# Reshaping a nanobody on a TonB C-terminal domain, residue by residue

The target is a TonB C-terminal domain-containing protein from Novosphingobium.

Target sequence: MMKTAKTLALGLFAAACVAGPAHAQSVDWIRQVTRTIASKQTYPKAAQARGEEGTAKVKIYVAASGAVERAELVTPSGSTSLDREALALPSRTGSVPPPPGGATSVTVPITWKLL

Starting nanobody sequence: QVQLQESGGGLVQAGGSLRLSCAVSGSISSINFLDWYRQAPGKQRELVASLTQTGSTFYADSVKGRFTITRDNAKNTVYLQMNSLKPEDTAVYYCHAEEIYYKGGYRRNQYWGQGTQVTVSS

The predicted pose of the binder on its target:
Amino acid sequence: MMKTAKTLALGLFAAACVAGPAHAQSVDWIRQVTRTIASKQTYPKAAQARGEEGTAKVKIYVAASGAVERAELVTPSGSTSLDREALALPSRTGSVPPPPGGATSVTVPITWKLL
Amino acid sequence: QVQLQESGGGLVQAGGSLRLSCAVSGSISSINFLDWYRQAPGKQRELVASLTQTGSTFYADSVKGRFTITRDNAKNTVYLQMNSLKPEDTAVYYCHAEEIYYKGGYRRNQYWGQGTQVTVSS
Repeated sequence: MMKTAKTLALGLFAAACVAGPAHAQSVDWIRQVTRTIASKQTYPKAAQARGEEGTAKVKIYVAASGAVERAELVTPSGSTSLDREALALPSRTGSVPPPPGGATSVTVPITWKLL
Repeated sequence: QVQLQESGGGLVQAGGSLRLSCAVSGSISSINFLDWYRQAPGKQRELVASLTQTGSTFYADSVKGRFTITRDNAKNTVYLQMNSLKPEDTAVYYCHAEEIYYKGGYRRNQYWGQGTQVTVSS
């Protein structure tokens, strides 16, 4: 009675990198996104000339690669000029760090202050 | 400038509860991230809980289900409710804030409290 020996392929398992449940996002990633977006801010000249300031909250849609796909205004700032910049800024940034859980969306605040 | 001051630490028996408070000078509602960190002797400071400006919360796996971060915007205070405390929760707990805004350019500021000791006896 001959038993057929099966060749076991020894693959390199990277499963040891499972550091807990995979989430679509983490707070560390949200900090990185918020900083990346904010670092590309400009103050729209019309808003600055009118003394307008405030916070817009924008939901951005991010591909698994970190590419910014689109943005939508969740909470207006009170300034049409700032809101237009808030909507344009994520796309102008182009990409953010890849989300750890794959494609996701995140709402980020974008704040302008005078003085 | 933002200043942070923790309170509410102390000695508690295992299984007990404590609530830490962090008083924030200035408006807490404009802070992008409000956090609690802890540092046990001989260990690196670790993030325990975070609260974002949009209301999302995050917890270290070691404290999920036992700790709750909240804020009271009217009192400019962030809280850490700590339940079912274990001796391994013994540490100095630090309040931390990060704010990000444009004011004559990109601004990123971080603020730390001086810490409050939590000791959990077995």

Every structure and every verdict on binding below was computed, and none has been tested by experiment.

## CDR2 over Val27 and Ile30

The first round made the change Phe58→Asn in the nanobody's CDR2 (residues are numbered straight along each chain, not by an antibody scheme). It was predicted to strengthen binding, and Asn58 entered the incumbent. Phe58 had lain against the target's Ser26, Val27 and Ile30, at the start of a helix. Asn58 kept Ser26 and Val27, gave up Ile30, and formed a side-chain hydrogen bond to the backbone of Val27. The modelled pose also shifted: the binder's Thr52 now met Val27 and Ile30, and its Glu98 rested against Arg31. The benefit may therefore have come from the resettled loop as much as from the new side chain, and this round alone could not separate the two.

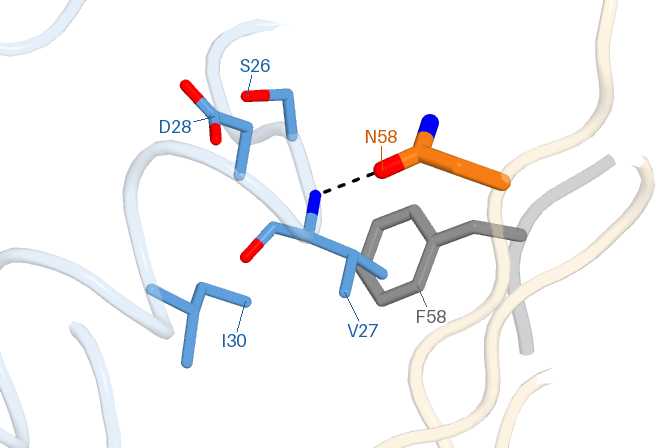
Close-up of Phe58→Asn, with the old side chain in gray, the new one in orange and the target's Ser26, Val27, Asp28 and Ile30 in blue. Only one of the repeated predictions is pictured each time, with dashes for its possible hydrogen bonds; the text goes by what most predictions agree on, which may be fewer bonds.

## CDR3 at Ala38 and Ser39

The next round changed Tyr106→Leu in CDR3. Binding was predicted to weaken greatly, so Tyr106 stayed. In the incumbent, its ring covered the target's Ala38 and Ser39, two small residues farther along the helix. With Leu106 the modelling gave no placement that could be trusted, so there were no new contacts to read. A likely reason is that leucine, though greasy, lacks the broad aromatic ring and the hydroxyl that tyrosine brought to this patch.

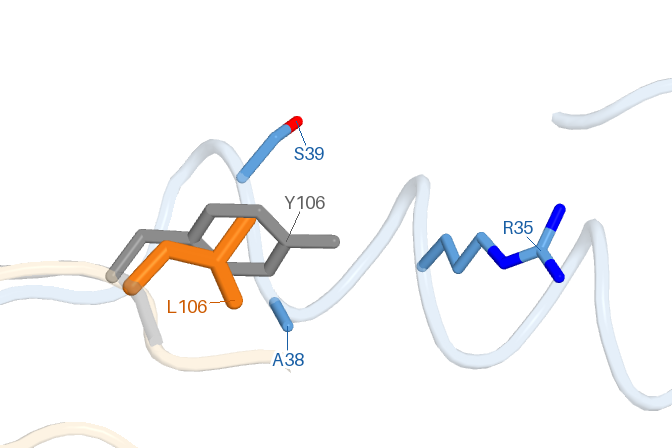
Close-up of Tyr106→Leu, with the target's Arg35, Ala38 and Ser39.

## CDR2 beside Ile30

The round after that changed Ser56→Asp, back in CDR2. This was predicted to strengthen binding, and Asp56 joined Asn58 in the incumbent. Ser56 had only grazed the target's Val27 and Ile30, whereas Asp56 settled against Ile30. The larger side chain probably filled space that serine left open. An acid against a greasy isoleucine is not an obvious match, however, and no salt bridge appeared, so what the charge contributed remains open.

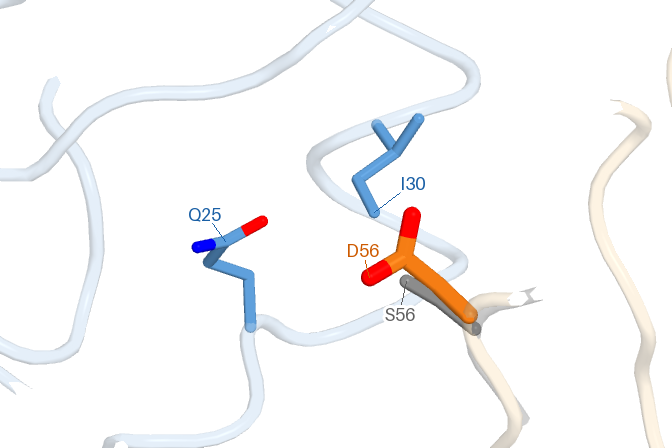
Close-up of Ser56→Asp, with the target's Gln25 and Ile30.

## CDR3 from the helix arginines to the C-terminal end

Glu99→Asn came next, in CDR3. The predicted effect was a large weakening, and Glu99 was kept. It had made only light contact with the target's Lys113, on a strand near the end of the chain, and Asn99 held no lasting contact with the target at all. Losing a negative charge close to a lysine is the plausible cause, although so faint a contact does not by itself account for so large a drop.

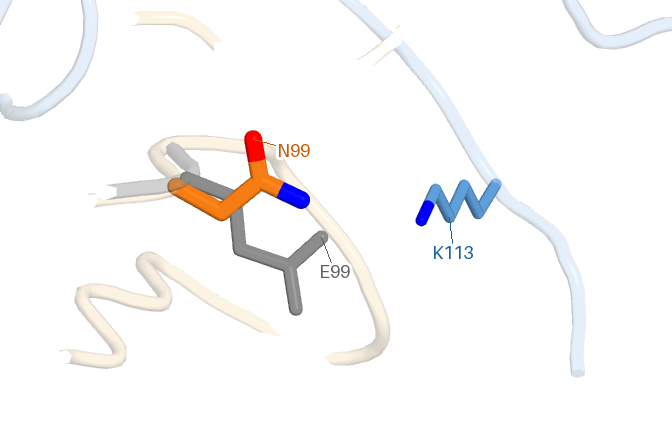
Close-up of Glu99→Asn, with the target's Lys113.

One position earlier, a round changed Glu98→Trp. Binding was again predicted to weaken greatly, and the incumbent did not move. Glu98 had formed salt bridges with two target arginines, Arg31 and Arg35, which sit on the same helix. Trp98 yielded no reliable pose. Tryptophan is large and uncharged, so it could not answer those two positive charges, which is the likeliest reason for the fall.

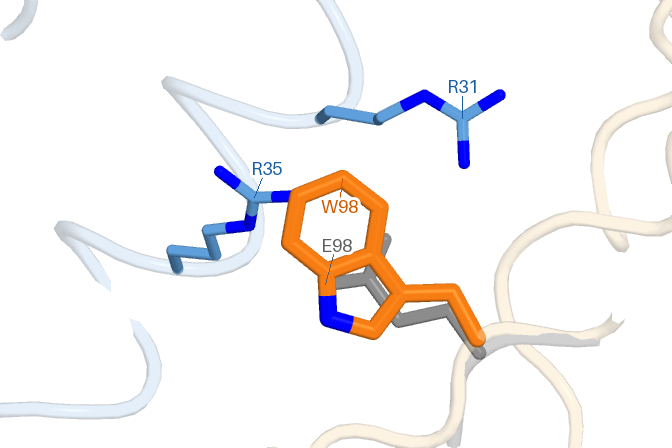
Close-up of Glu98→Trp, with the variant laid onto the earlier design's pose and the target's Arg31 and Arg35 shown.

Then came Lys103→Arg, also in CDR3. Predicted binding was essentially unchanged, and Lys103 was retained. Lysine and arginine both lay against the target's Lys113, Leu114 and Leu115, the last residues of its chain. Both side chains are long enough to cover the same neighbors, which fits the flat result.

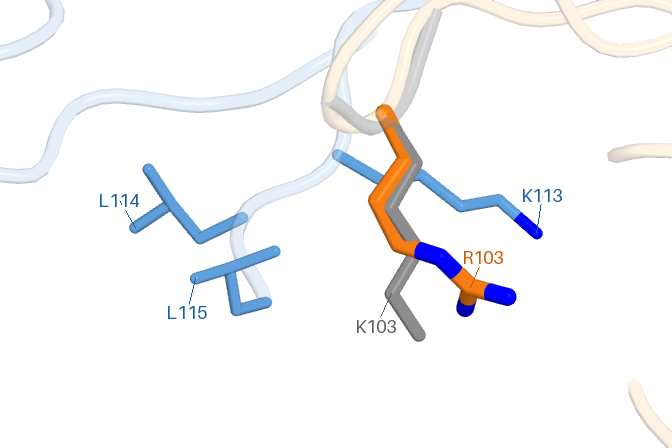
Close-up of Lys103→Arg, with the target's Lys113, Leu114 and Leu115.

Position 106 was revisited with Tyr106→Ile. This was predicted to weaken binding, though less severely than leucine had, and tyrosine stayed once more. Ile106 still touched Ala38 but exchanged Ser39 for Gln41, and elsewhere the hydrogen bond between the binder's Ser50 and the target's Arg31 disappeared. With two aliphatic side chains both falling short, the aromatic ring looked like the feature that mattered here.

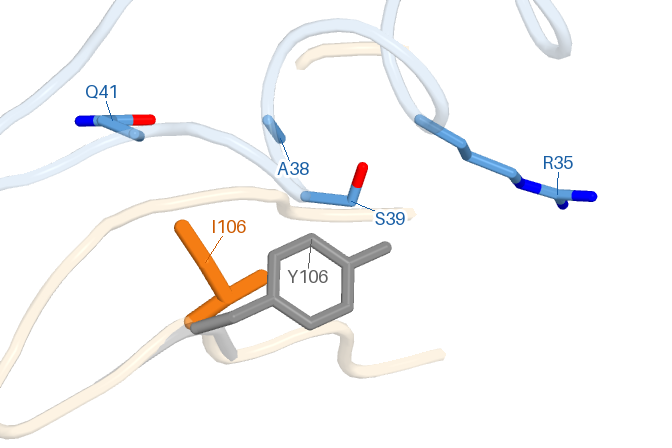
Close-up of Tyr106→Ile, with the target's Arg35, Ala38, Ser39 and Gln41.

Another round returned to position 103 with Lys103→Leu. The prediction again showed no real difference, and the incumbent kept its lysine. Leu103 met the same three residues, Lys113, Leu114 and Leu115. Since an uncharged side chain did as well as two positively charged ones, the contact probably depends on nonpolar bulk more than on charge.

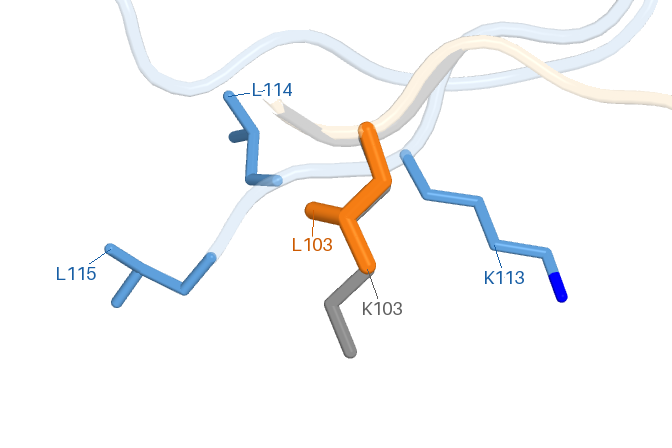
Close-up of Lys103→Leu, with the target's Lys113, Leu114 and Leu115.

## CDR2 and CDR3 along the helix face

In CDR2, the following round changed Thr52→Ile. Binding was predicted to weaken greatly, and Thr52 remained. Threonine had touched both Val27 and Ile30 of the target, while the isoleucine kept only Ile30. The disturbance spread to other binder residues: Phe33 lost Val27, Asp56 lost Ile30 and Asn58 lost Ser26. The bulkier side chain probably did not fit this crowded spot without pushing its neighbors away, even though the surface it faced was greasy.

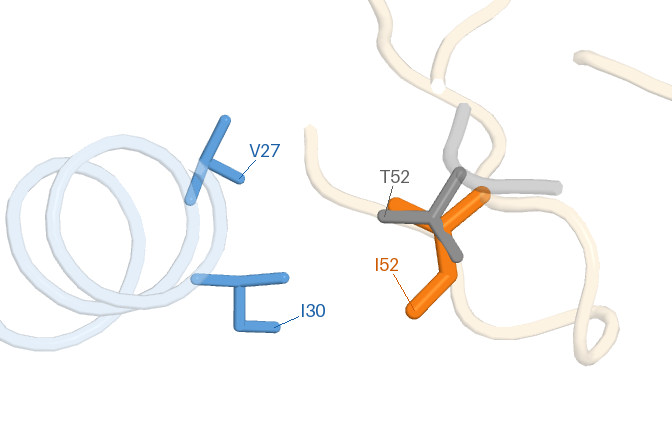
Close-up of Thr52→Ile, with the target's Val27 and Ile30.

Ile100→Ser was tried next, in CDR3. A large loss of binding was predicted, and Ile100 stayed in the incumbent. The isoleucine had rested on the target's Thr34 and Arg35, in the middle of the helix. Ser100 left both and merely brushed Thr111, and the Ser50 hydrogen bond to Arg31 was lost as well. A short, polar serine likely could not replace the nonpolar surface that isoleucine had offered.

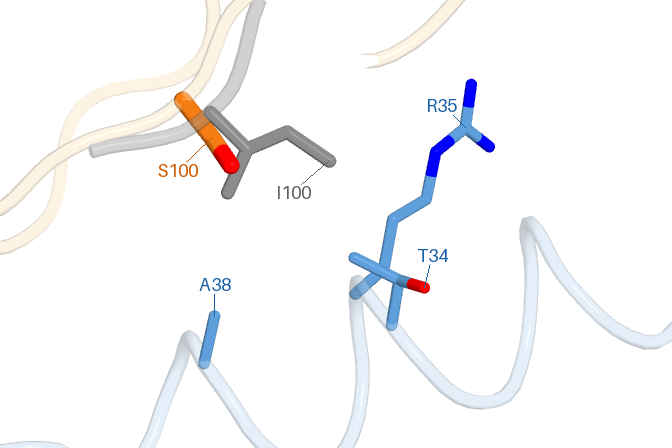
Close-up of Ile100→Ser, with the target's Thr34, Arg35 and Ala38.

Still in CDR3, a round changed Tyr102→Lys. It was predicted to weaken binding, so the tyrosine was kept. Tyr102 had touched the target's Gln41, Thr42, Tyr43 and Trp112, while its backbone bonded to the backbones of Thr111 and Lys113. Those backbone bonds survived the change, and the lysine side chain even added a hydrogen bond to the backbone of Gln41. What went missing was Tyr43. The new bond evidently did not make up for the lost aromatic ring, which probably suited a patch containing Tyr43 and Trp112.

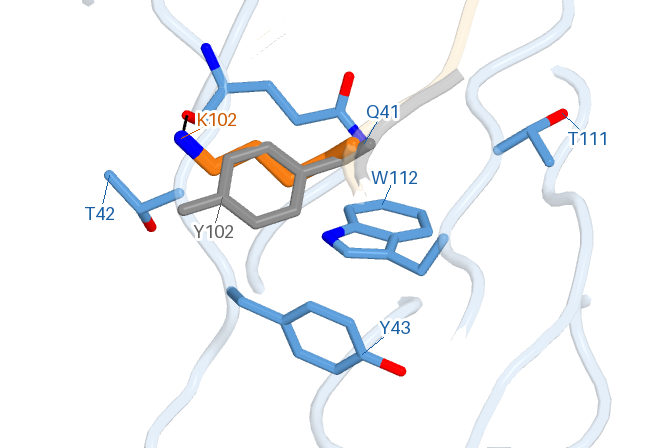
Close-up of Tyr102→Lys, with the target's Gln41, Thr42, Tyr43, Thr111 and Trp112.

Position 98 came up again with Glu98→Arg. Predicted binding fell greatly, and the glutamate stayed. The model placed the binder differently on the target, and Arg98 had no stable contact there. Putting a positive charge where Arg31 and Arg35 had been paired with a negative one would be expected to cause repulsion, which may be why the original pose was abandoned.

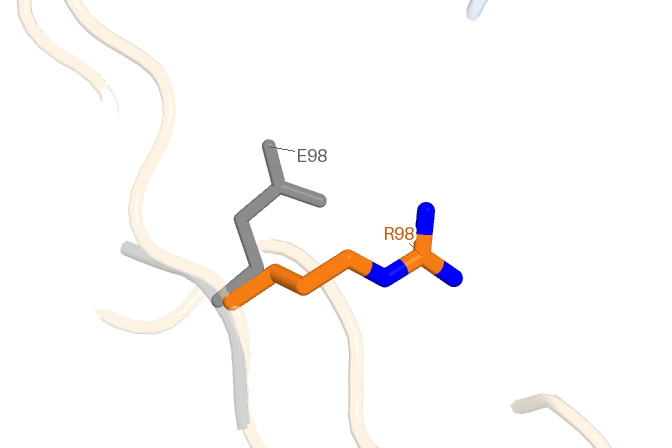
Close-up of Glu98→Arg, with the old binder laid onto the new pose and no target residue close enough to be drawn.

## CDR1, CDR2 and CDR3 around Arg31 and Arg35

The one round in CDR1 changed Phe33→Met. Binding was predicted to weaken greatly, and the incumbent kept Phe33. The phenylalanine had spanned the target's Val27, Ile30, Arg31 and Thr34, but Met33 touched only Arg31. Some contacts arose elsewhere, with the binder's Asn32 reaching Thr34 and its Gln53 reaching the target's Lys57. Against that, Asn58 lost both Ser26 and its hydrogen bond to the backbone of Val27. Methionine is nonpolar too, so the broad, rigid ring was probably what held this stretch of helix.

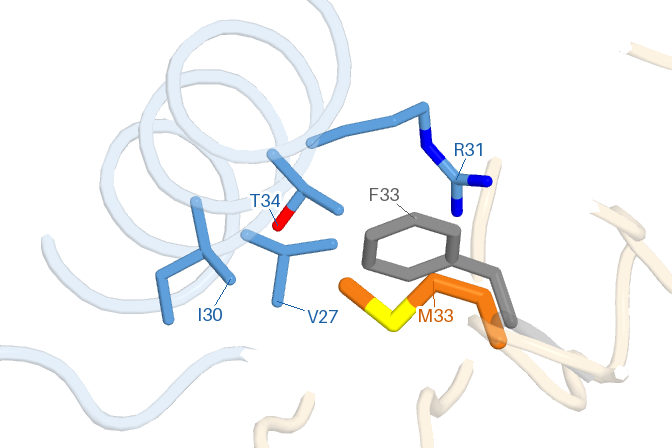
Close-up of Phe33→Met, with the target's Val27, Ile30, Arg31 and Thr34.

A further round at position 98 made the change Glu98→Gln. Once more, binding was predicted to weaken greatly, and Glu98 stayed. No dependable pose emerged for the variant. Glutamine is nearly the same size and shape as glutamate but carries no charge, so this was the cleanest sign that the negative charge facing Arg31 and Arg35 was what counted.

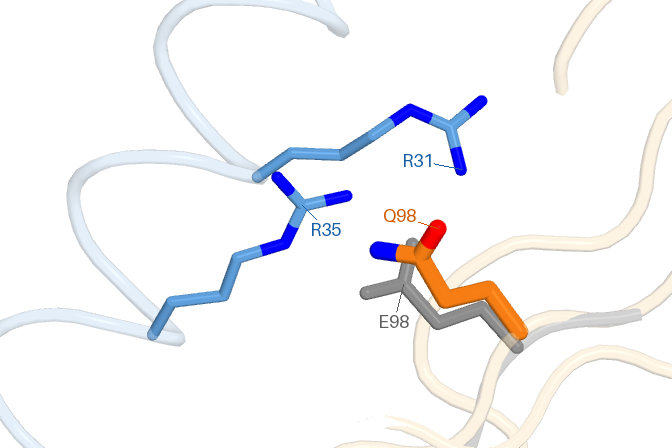
Close-up of Glu98→Gln, with the variant laid onto the earlier design's pose and the target's Arg31 and Arg35 shown.

Back in CDR2, a round changed Asn58→Ala. Predicted binding held level, and asparagine was kept. Ala58 still met Val27 but lost Ser26 and the hydrogen bond to the Val27 backbone. That bond therefore seems to have added little, which makes it a weak explanation for the earlier benefit of replacing Phe58.

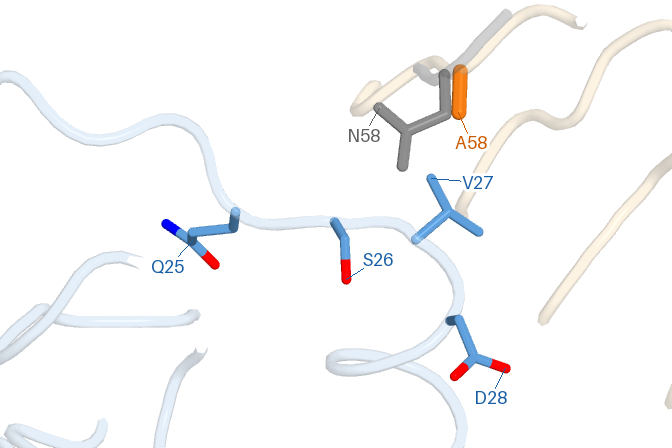
Close-up of Asn58→Ala, with the target's Gln25, Ser26, Val27 and Asp28.

Near the end of CDR3, the next round changed Arg108→Leu. It was predicted to strengthen binding, and Leu108 entered the incumbent beside Asn58 and Asp56. Arg108 had lain against the target's Arg35, placing two positive charges close together. Leu108 kept the contact without the repulsion, which is the probable source of the improvement. The Ser50 hydrogen bond to Arg31 was absent here too, so losing it need not spoil a design.

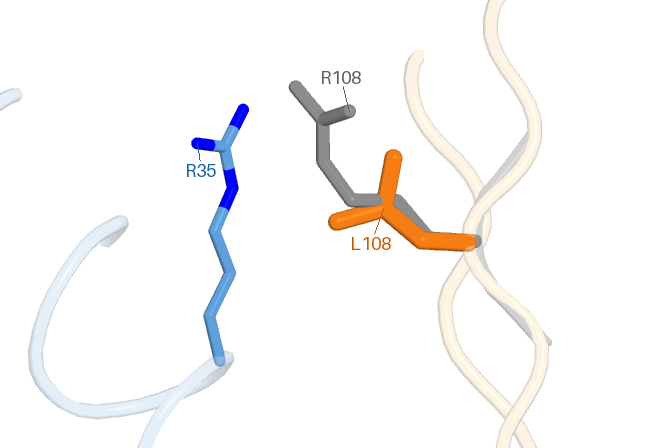
Close-up of Arg108→Leu, with the target's Arg35.

A round at position 58 then changed Asn58→Tyr. Predicted binding was about the same, so Asn58 remained. Tyr58 touched Val27 and Ile30, where asparagine by now met only Val27. In exchange, the binder's Thr52 lost both of those residues and Asp56 lost Ile30. The tyrosine seems to have taken over surface that its neighbors were already using, leaving no net benefit.

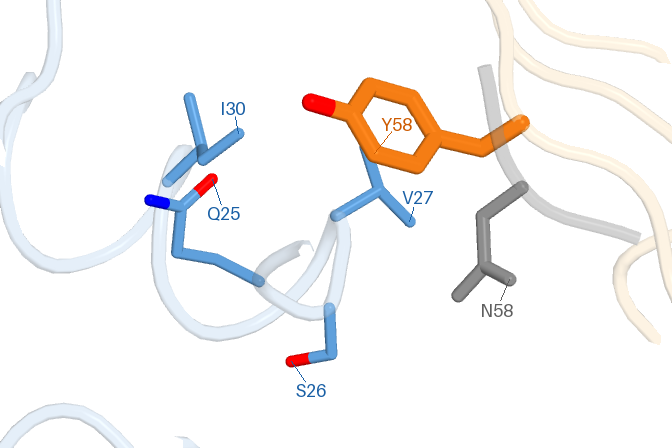
Close-up of Asn58→Tyr, with the target's Gln25, Ser26, Val27 and Ile30.

## The best design

The overall best was the incumbent carrying Phe58→Asn/Ser56→Asp/Arg108→Leu. It was predicted to bind far more strongly than the starting nanobody, and its modelled interface was confident.

Best nanobody sequence: QVQLQESGGGLVQAGGSLRLSCAVSGSISSINFLDWYRQAPGKQRELVASLTQTGDTNYADSVKGRFTITRDNAKNTVYLQMNSLKPEDTAVYYCHAEEIYYKGGYRLNQYWGQGTQVTVSS

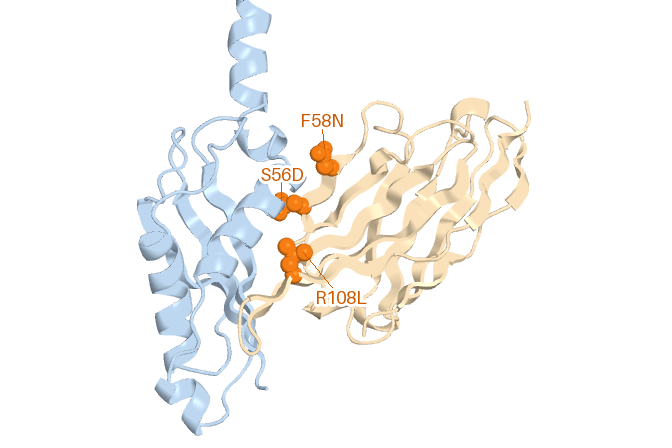
The whole final complex, with the target in pale blue, the binder in pale orange and the side chains that differ from the start as orange spheres.

## What this target wants from a binder

The predictions favor a negative charge facing the helix arginines. Glu98 paired with Arg31 and Arg35, and tryptophan, arginine and glutamine all failed badly in its place. Glu99 also appears worth keeping near Lys113; the two formed a salt bridge in the final model, though only asparagine was tried there. Positive charge beside Arg35 is best avoided, as the change from Arg108 to leucine suggests.

Aromatic side chains are favored at three places: Phe33 across Val27 to Thr34, Tyr106 on Ala38 and Ser39, and Tyr102 by Tyr43 and Trp112. Aliphatic replacements fell short at 33 and 106, as did lysine at 102. Ile100 supplies nonpolar surface against Thr34 and Arg35 that serine could not.

CDR2 calls for restraint. Position 52 favored threonine over the bulkier isoleucine. Position 56 favored aspartate over serine, for reasons only partly clear. At position 58, asparagine improved on the original phenylalanine, yet alanine and tyrosine later matched asparagine, so no single side chain type is established there. Position 103 is similarly tolerant: lysine, arginine and leucine all covered the chain's end equally well, which makes it a reasonable place to adjust other properties.